The DUF3806 domain-containing protein from Cyanobacteriota poses a problem of mixed chemistry. Its helical site sets hydrophobic side chains among acidic and basic ones, so a binder has to cover a greasy surface while accommodating the charges around it. The binder here is a 94-residue minibinder that meets the site with helices 1 and 3. All structures and binding effects below are computed, and none is measured in a laboratory.

Target sequence: MTVANEQITDASSNSGLSNFRITVEGLLELLDLEEEDEYGILRPTEYAFRTAMKLIAEAYDSMGNSFPKCSIGTDDQGSIRLAWQNLNTDCRVRLFCPSNAEDTAYIYHQKNQEYKSEDLISASTLVHWLEWFNQV

Starting binder: SLDERLKVLIKFVDLLNKGADEFFKKFGDDPEVKKEGKKLKKKQKKLDKKIKKVIKGEVSEDEKKEIKLDMLQYIRNALKYMKLVEDKIEAAAN

This is the structural model for those sequences.
């Protein structure tokens, strides 16, 4: 039995699953970092990691194949930052996952020179802005 | 808390299992995909028994820590399997 050329070989037909795989790989690579170095916290805190994992899992569960590819970063405070960017449309979405529960996760979205951030109460806010990101 | 971490990891395992199972169903005719998919399914079944105990509350705190590591290792194995299938698909398209 052969697979039709349009199914998996078409990046758009399973791109969400591949984007999810890459995102999860990136998050897990952060777990391999040392807890800290001479300049501060290096590995994200458990709270930041759990927050990012939960939001990404829920967003992918909702979006499926529409889930877009992101880049993953951290800082010296133990937070996680996920970024979606389309240079052709000058559109960005950035999710900030704080290092501890005293801070609130927030989402930053930008198109051209218009910027806005809002507190992220649930994954539905993330899904909303990623769907917006996909349509521009 | 450890319980919240386990819940998040269980959701990831479920999502990756669904993705891996679809790849096995669609591409299991390739001998390597079939072989590695069967290995992953055996690990999936072993882990599922442990996850069921977590959900029922039948595990000690030390067992929860061990199962967390088992889930992380399984997630890494599932990601490797999915990458293998993706690479096979791209090679066939070229």
């Amino acid at each position: 039995m052969t697979v039709a050329n349009e199914q998996i070989t078409d990046a758009s037909s399973n791109s969400g699953l591949s984007n999810f795989r890459i995102t999860v790989e990136g998050l897990l690579e952060l777990l391999d970092l040392e807890e800290e170095d001479e300049y501060g916290i290096l590995r994200p805190t458990e709270y930041a990691f759990r927050t990012a994992m939960k939001l990404i899992a829920e967003a992918y569960d909702s979006m499926g194949n529409s889930f877009p590819k992101c880049s993953i970063g951290t800082d010296d405070q133990g937070s996680i930052r996920l970024a979606w960017q389309n240079l052709n449309t000058d559109c960005r979405v950035r999710l900030f996952c704080p290092s501890n529960a005293e801070d609130t996760a927030y989402i930053y979205h930008q198109k051209n020179q218009e910027y806005k951030s809002e507190d992220l109460i649930s994954a539905s806010t993330l899904v909303h802005w990623l769907e917006w990101f996909n349509q521009v | 808390s450890l319980d919240e971490r386990l819940k998040v990891l269980i959701k990831f395992v479920d999502l990756l299992n669904k993705g891996a199972d679809e790849f096995f169903k669609k591409f299991g005719d390739d001998p390597e995909v079939k072989k590695e998919g069967k290995k992953l399914k055996k690990k999936q079944k072993k882990l599922d028994k442990k996850i069921k105990k977590v959900i029922k509350g039948e595990v000690s705190e030390d067992e929860k820590k061990e199962i967390k590591l088992d889930m992380l290792q399984y997630i890494r194995n599932a990601l490797k399997y999915m990458k293998l299938v993706e690479d096979k698909i791209e090679a066939a398209a070229n």

Each variant carries one swap in the binder and is compared with the reference, the best design so far. A swap is carried forward only when its variant becomes the reference.

## Variant 1: E4Q

What does E4Q do by removing a negative charge early in helix 1?

Result: Predicted binding is about the same. E4 forms a salt bridge with target R50, whereas glutamine hydrogen-bonds to that arginine and rests against it. The neutral contact seems an adequate substitute.

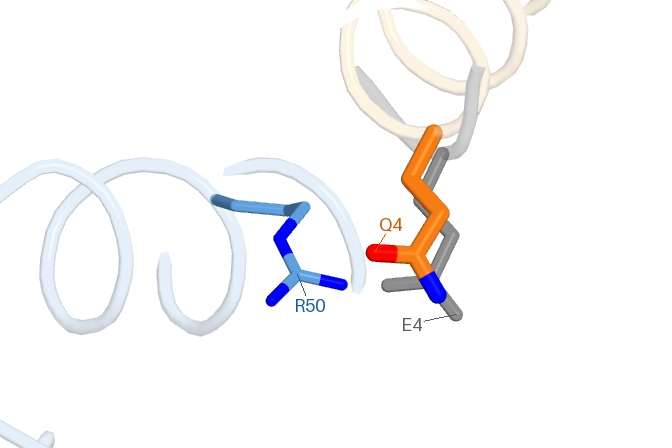
E4Q is shown beside target R50, with the old side chain gray, the new one orange and the target blue. Here and below, any dashes link polar atoms that lie close in one sampled model; the text goes by what most predictions agree on, which may be fewer bonds.

## Variant 2: K26Q

How does K26Q, trading a positive charge for an amide late in helix 1, fare?

Result: This variant is predicted to bind better and becomes the reference. K26 has no stable contact with the target, and glutamine only grazes target N14. So faint a contact explains little; losing the lysine may be what helps.

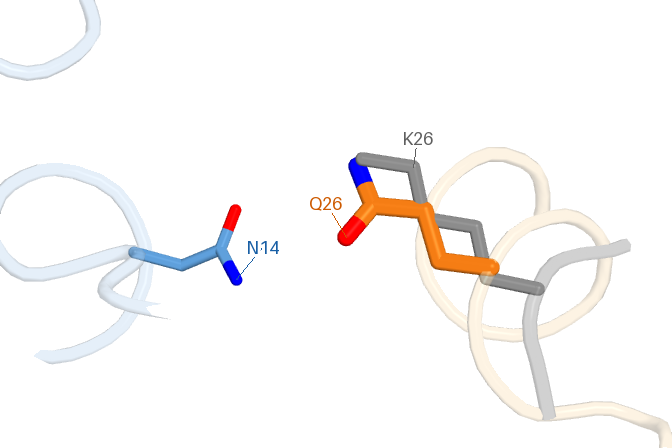
K26Q is shown with target N14.

## Variant 3: E4D

Does shortening the acid on helix 1 with E4D matter?

Result: The variant is predicted to bind about as well as the reference. Aspartate, one carbon shorter, gives up the salt bridge and hardly reaches target R50. Together with E4Q, this suggests that the bridge is dispensable.

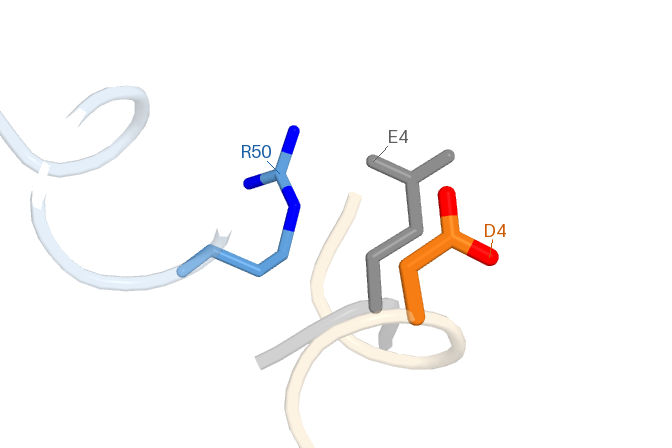
E4D appears alongside target R50.

## Variant 4: F27H

What follows when F27H puts a smaller, more polar ring on helix 1?

Result: Predicted binding is essentially unchanged. Both rings merely brush target N14, so their different chemistry probably has little to act on.

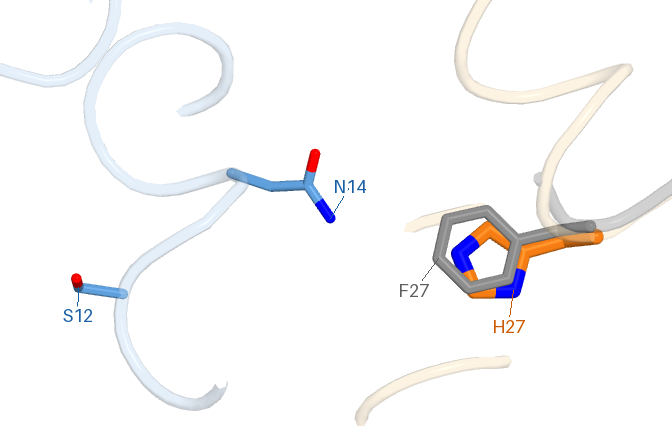
F27H is drawn with target S12 and N14.

## Variant 5: L15F

How does the middle of helix 1 respond to the aromatic ring of L15F?

Result: The design is predicted to bind far worse. Like leucine, phenylalanine lies against target F20, A57, Y60 and D61. However, binder K11 loses its packing and salt bridge with target D61, and binder L16 parts from target F20. The larger, stiffer ring seems to prop its neighbours away from the surface.

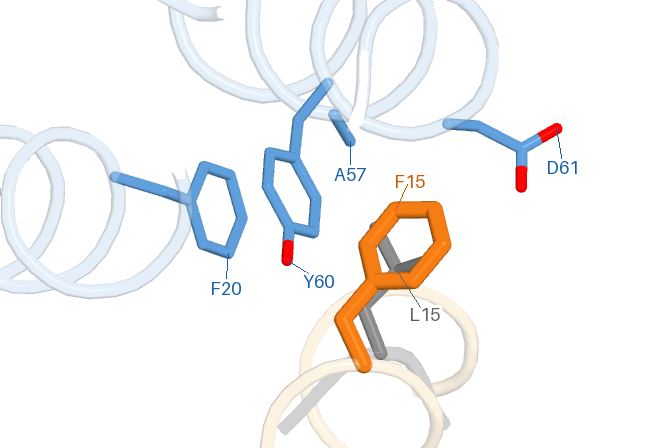
L15F is shown among target F20, A57, Y60 and D61.

## Variant 6: G19K

G19K adds a long, basic side chain where helix 1 has none. What happens?

Result: It is predicted to bind worse. Glycine scarcely meets target L17, while lysine leans on target Y60. Elsewhere, binder V8, K68 and R76 gain contacts with target R50, E46 and the L28 backbone, respectively. But binder K11 loses target D61, and binder L15 loses target A57. The added bulk may shift the helix at a cost that outweighs the gains.

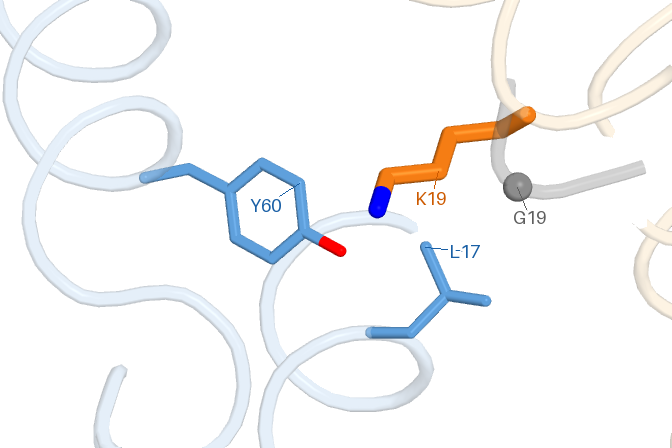
G19K appears with target L17 and Y60.

## Variant 7: E86F

What comes of replacing an acid on helix 3 with a nonpolar ring in E86F?

Result: Predicted binding is far worse. E86 sits against target S18 and R21, hydrogen-bonding to the serine and forming a salt bridge with the arginine. Phenylalanine can make neither bond, a likely cause, although the variant has no reliably modelled position from which to read contacts.

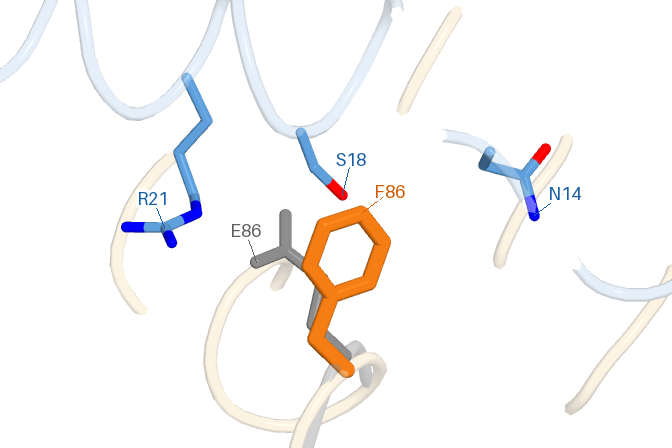
E86F is laid onto the reference's pose, beside target N14, S18 and R21.

## Variant 8: E86Q

How does E86Q, which keeps the shape but drops the charge, compare with the reference?

Result: This variant is also predicted to bind far worse. Glutamine still touches target R21, but the salt bridge and the contacts with target S18 are gone. Since size hardly changes, the carboxylate itself appears to matter.

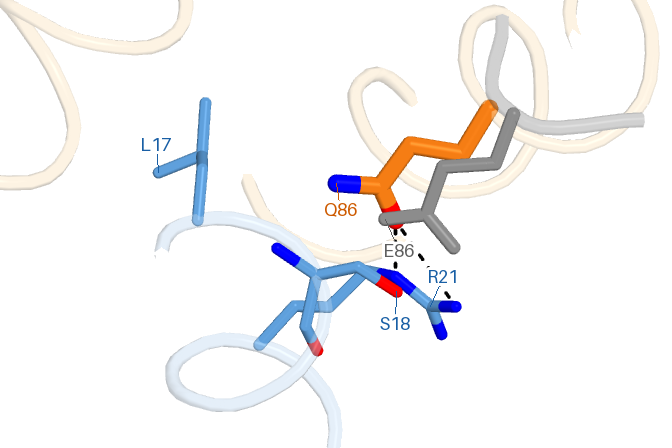
E86Q is drawn with target L17, S18 and R21.

## Variant 9: E86W

What does the broad indole ring of E86W do at the same position?

Result: Once more, the design is predicted to bind far worse. Its placement on the target is too uncertain to describe. All three replacements lack a negative charge to pair with target R21, which plausibly explains their shared outcome.

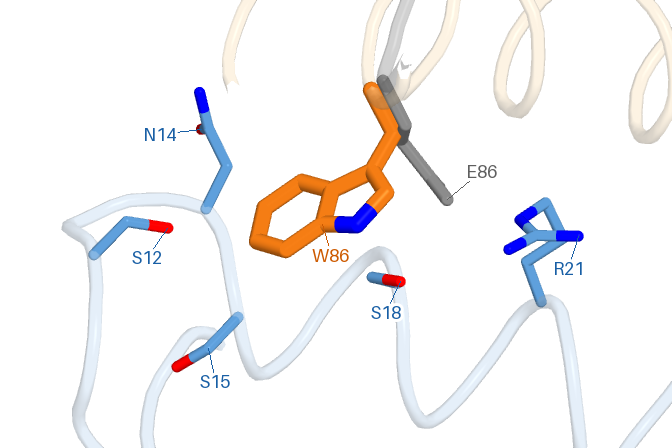
E86W is shown near target residues including S18 and R21.

## Variant 10: K11R

Does exchanging one base for another on helix 1, in K11R, make a difference?

Result: With arginine, the design is predicted to bind worse. The salt bridge to target D61 survives, but lysine's packing against that residue is lost, as is the contact between binder F12 and target F20. Side-chain shape apparently counts here as well as charge.

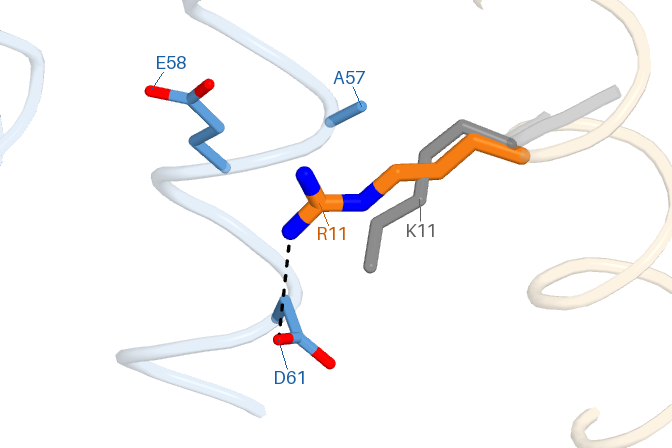
K11R appears beside target A57, E58 and D61.

## Variant 11: L79Q

What is the effect of L79Q, which makes a helix 3 position polar?

Result: The variant is predicted to bind far worse. Leucine nestles against target R21, V24 and E25. Glutamine keeps R21 and E25 and adds a hydrogen bond to the R21 backbone, but loses V24; binder V8 also leaves target K54. The new bond probably cannot repay the lost hydrophobic packing and the cost of stripping water from an amide.

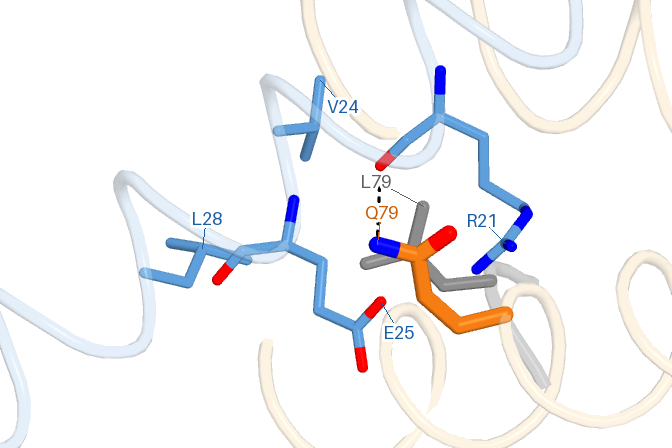
L79Q is shown with target R21, V24, E25 and L28.

## Variant 12: R5K

How does R5K, a smaller base near the start of helix 1, fare?

Result: Predicted binding holds steady. Arginine packs against target E46 and forms a salt bridge with it, while lysine lies against target F49 instead. Either the contacts trade evenly or the bridge contributes little.

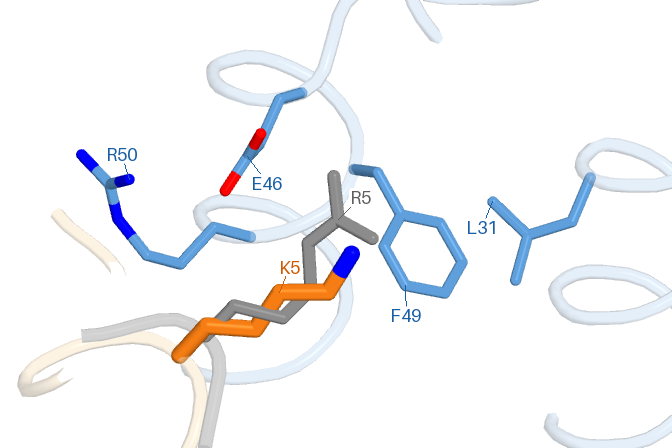
R5K is drawn with target L31, E46, F49 and R50.

## Variant 13: R5L

What if R5L makes that position hydrophobic?

Result: The design is predicted to bind better and becomes the reference, now K26Q+R5L. Leucine forgoes the salt bridge and fits against target E46, F49 and R50. An aromatic ring and the carbon stems of two charged residues likely offer it a good nonpolar seat. The gain comes even though binder K83 now lies near the like charge of target R21.

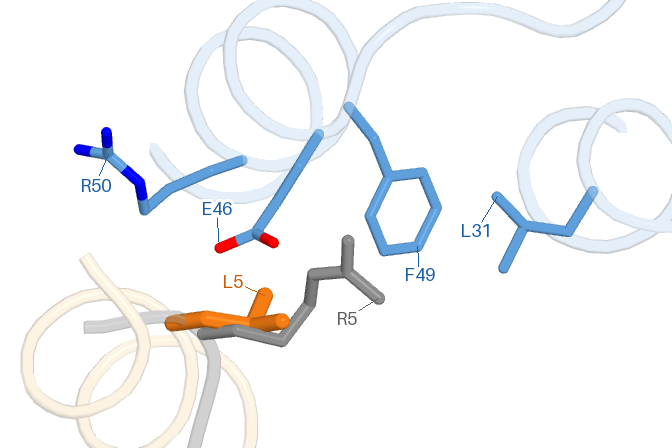
R5L is drawn with target L31, E46, F49 and R50.

## Variant 14: S1Y

What does S1Y do by placing a large ring in the binder's opening loop?

Result: It is predicted to bind worse. Serine skims target E46 and R50, and tyrosine skims only R50. Binder E4 loses its salt bridge to R50, and binder Q26 loses the hydrogen bond it makes to target N14 in the current reference. The E4 bridge looks dispensable in earlier variants, so the contacts give no clear explanation.

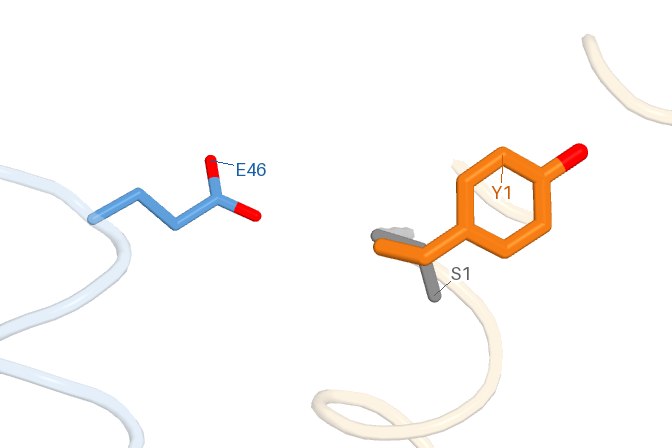
S1Y is shown with target E46.

## Variant 15: Q26V

How does Q26V, with a short, branched side chain on helix 1, compare?

Result: There is no appreciable change in predicted binding. Valine gives up the hydrogen bond to target N14 and just grazes target Q7, while binder F23 also loses contact with N14. These interactions seem to add little.

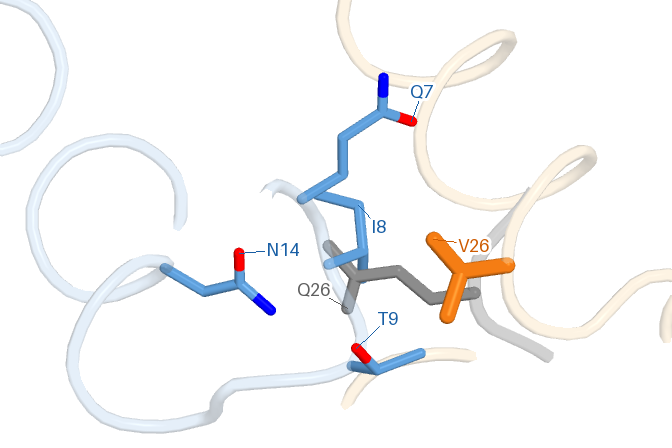
Q26V appears with target Q7, I8, T9 and N14.

## Variant 16: E22Y

What happens when E22Y turns a helix 1 acid into an aromatic residue?

Result: This variant is predicted to bind worse. Glutamate hardly touches target N14; tyrosine settles against it, and binder Q26 loses its hydrogen bond there. Q26V sheds that bond without penalty, so the cause remains unclear.

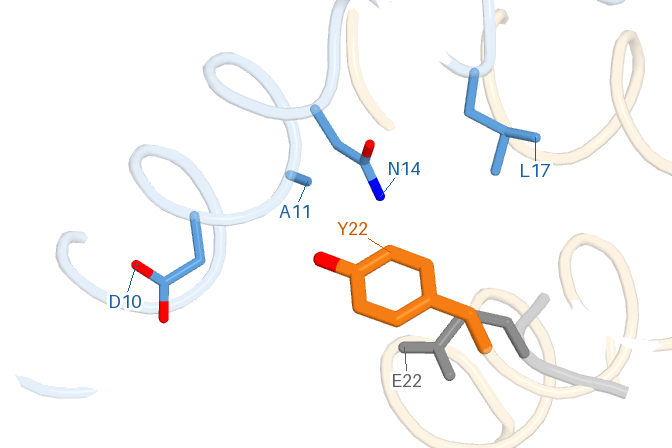
E22Y is shown beside target D10, A11, N14 and L17.

## Variant 17: Q26L

Does Q26L, replacing the amide with a hydrocarbon of similar size, change anything?

Result: The variant and the reference are predicted to bind about equally. Leucine finds no lasting target contact, and target N14 loses both its hydrogen bond to position 26 and its packing with binder F23. Because glutamine, valine and leucine perform alike, the benefit of K26Q probably comes from removing lysine.

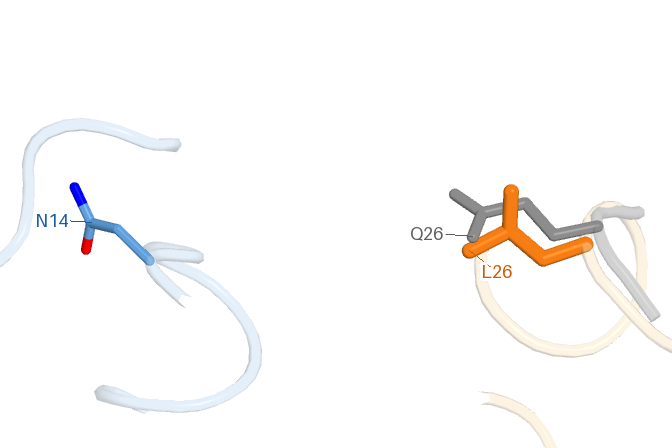
Q26L is drawn with target N14.

## Variant 18: F12M

How does F12M, exchanging a rigid ring on helix 1 for a flexible chain, fare?

Result: With methionine, the design is predicted to bind better and becomes the reference. Both side chains contact target F20, V24, M53 and A57, so the partners alone do not explain the gain. Methionine may mould itself more comfortably to this hydrophobic patch.

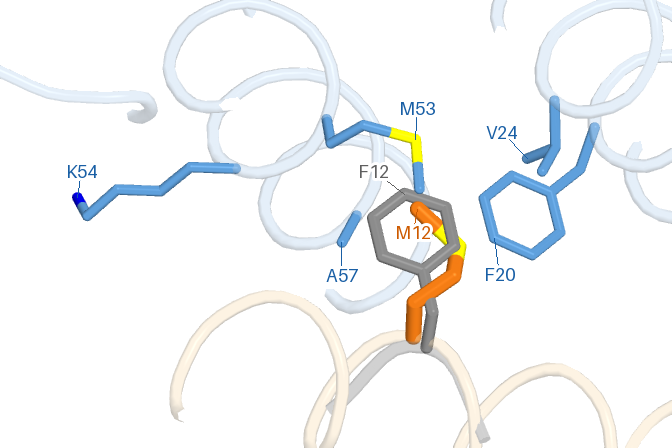
F12M is shown among target F20, V24, M53, K54 and A57.

## The design and its target

The best design overall is R5L+F12M+K26Q. It is predicted to bind far better than the starting binder, and its interface is modelled with confidence.

Final binder: SLDELLKVLIKMVDLLNKGADEFFKQFGDDPEVKKEGKKLKKKQKKLDKKIKKVIKGEVSEDEKKEIKLDMLQYIRNALKYMKLVEDKIEAAAN

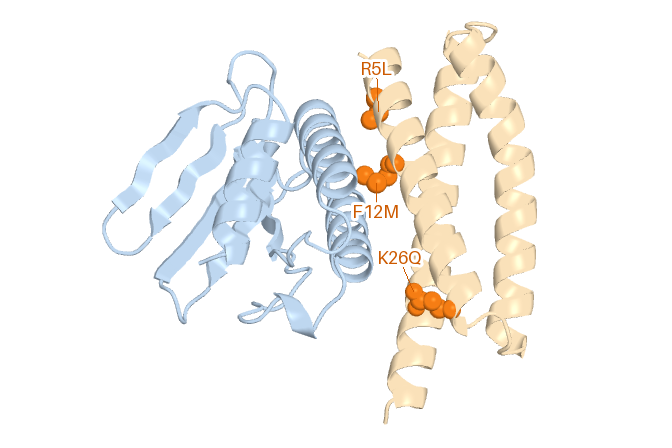
The final complex shows the target in pale blue, the binder in pale orange and the swapped side chains as orange spheres.

On binder helix 1, the predictions favor a stripe of moderately sized hydrophobic side chains. L5 sits by target F49, V8 by M53, and M12, L15 and L16 gather around target F20. Methionine is preferred to phenylalanine at position 12, as is leucine at 15. Beside the stripe, lysine at 11 suits target D61 better than arginine does.

On helix 3, they favor leucine at 79 against target V24 and glutamate at 86 against target S18 and R21. Binder K68, L72, I75, R76, M82 and K83 also meet the target, but like V8, L16 and F23, they are untested by swaps.

Binder positions 4 and 27 tolerate the alternatives tried, and 26 accepts each uncharged residue tried. The predictions argue against extra bulk at 15, lysine at 19 or 26, tyrosine at 1 or 22, a polar amide at 79, and loss of the acid at 86.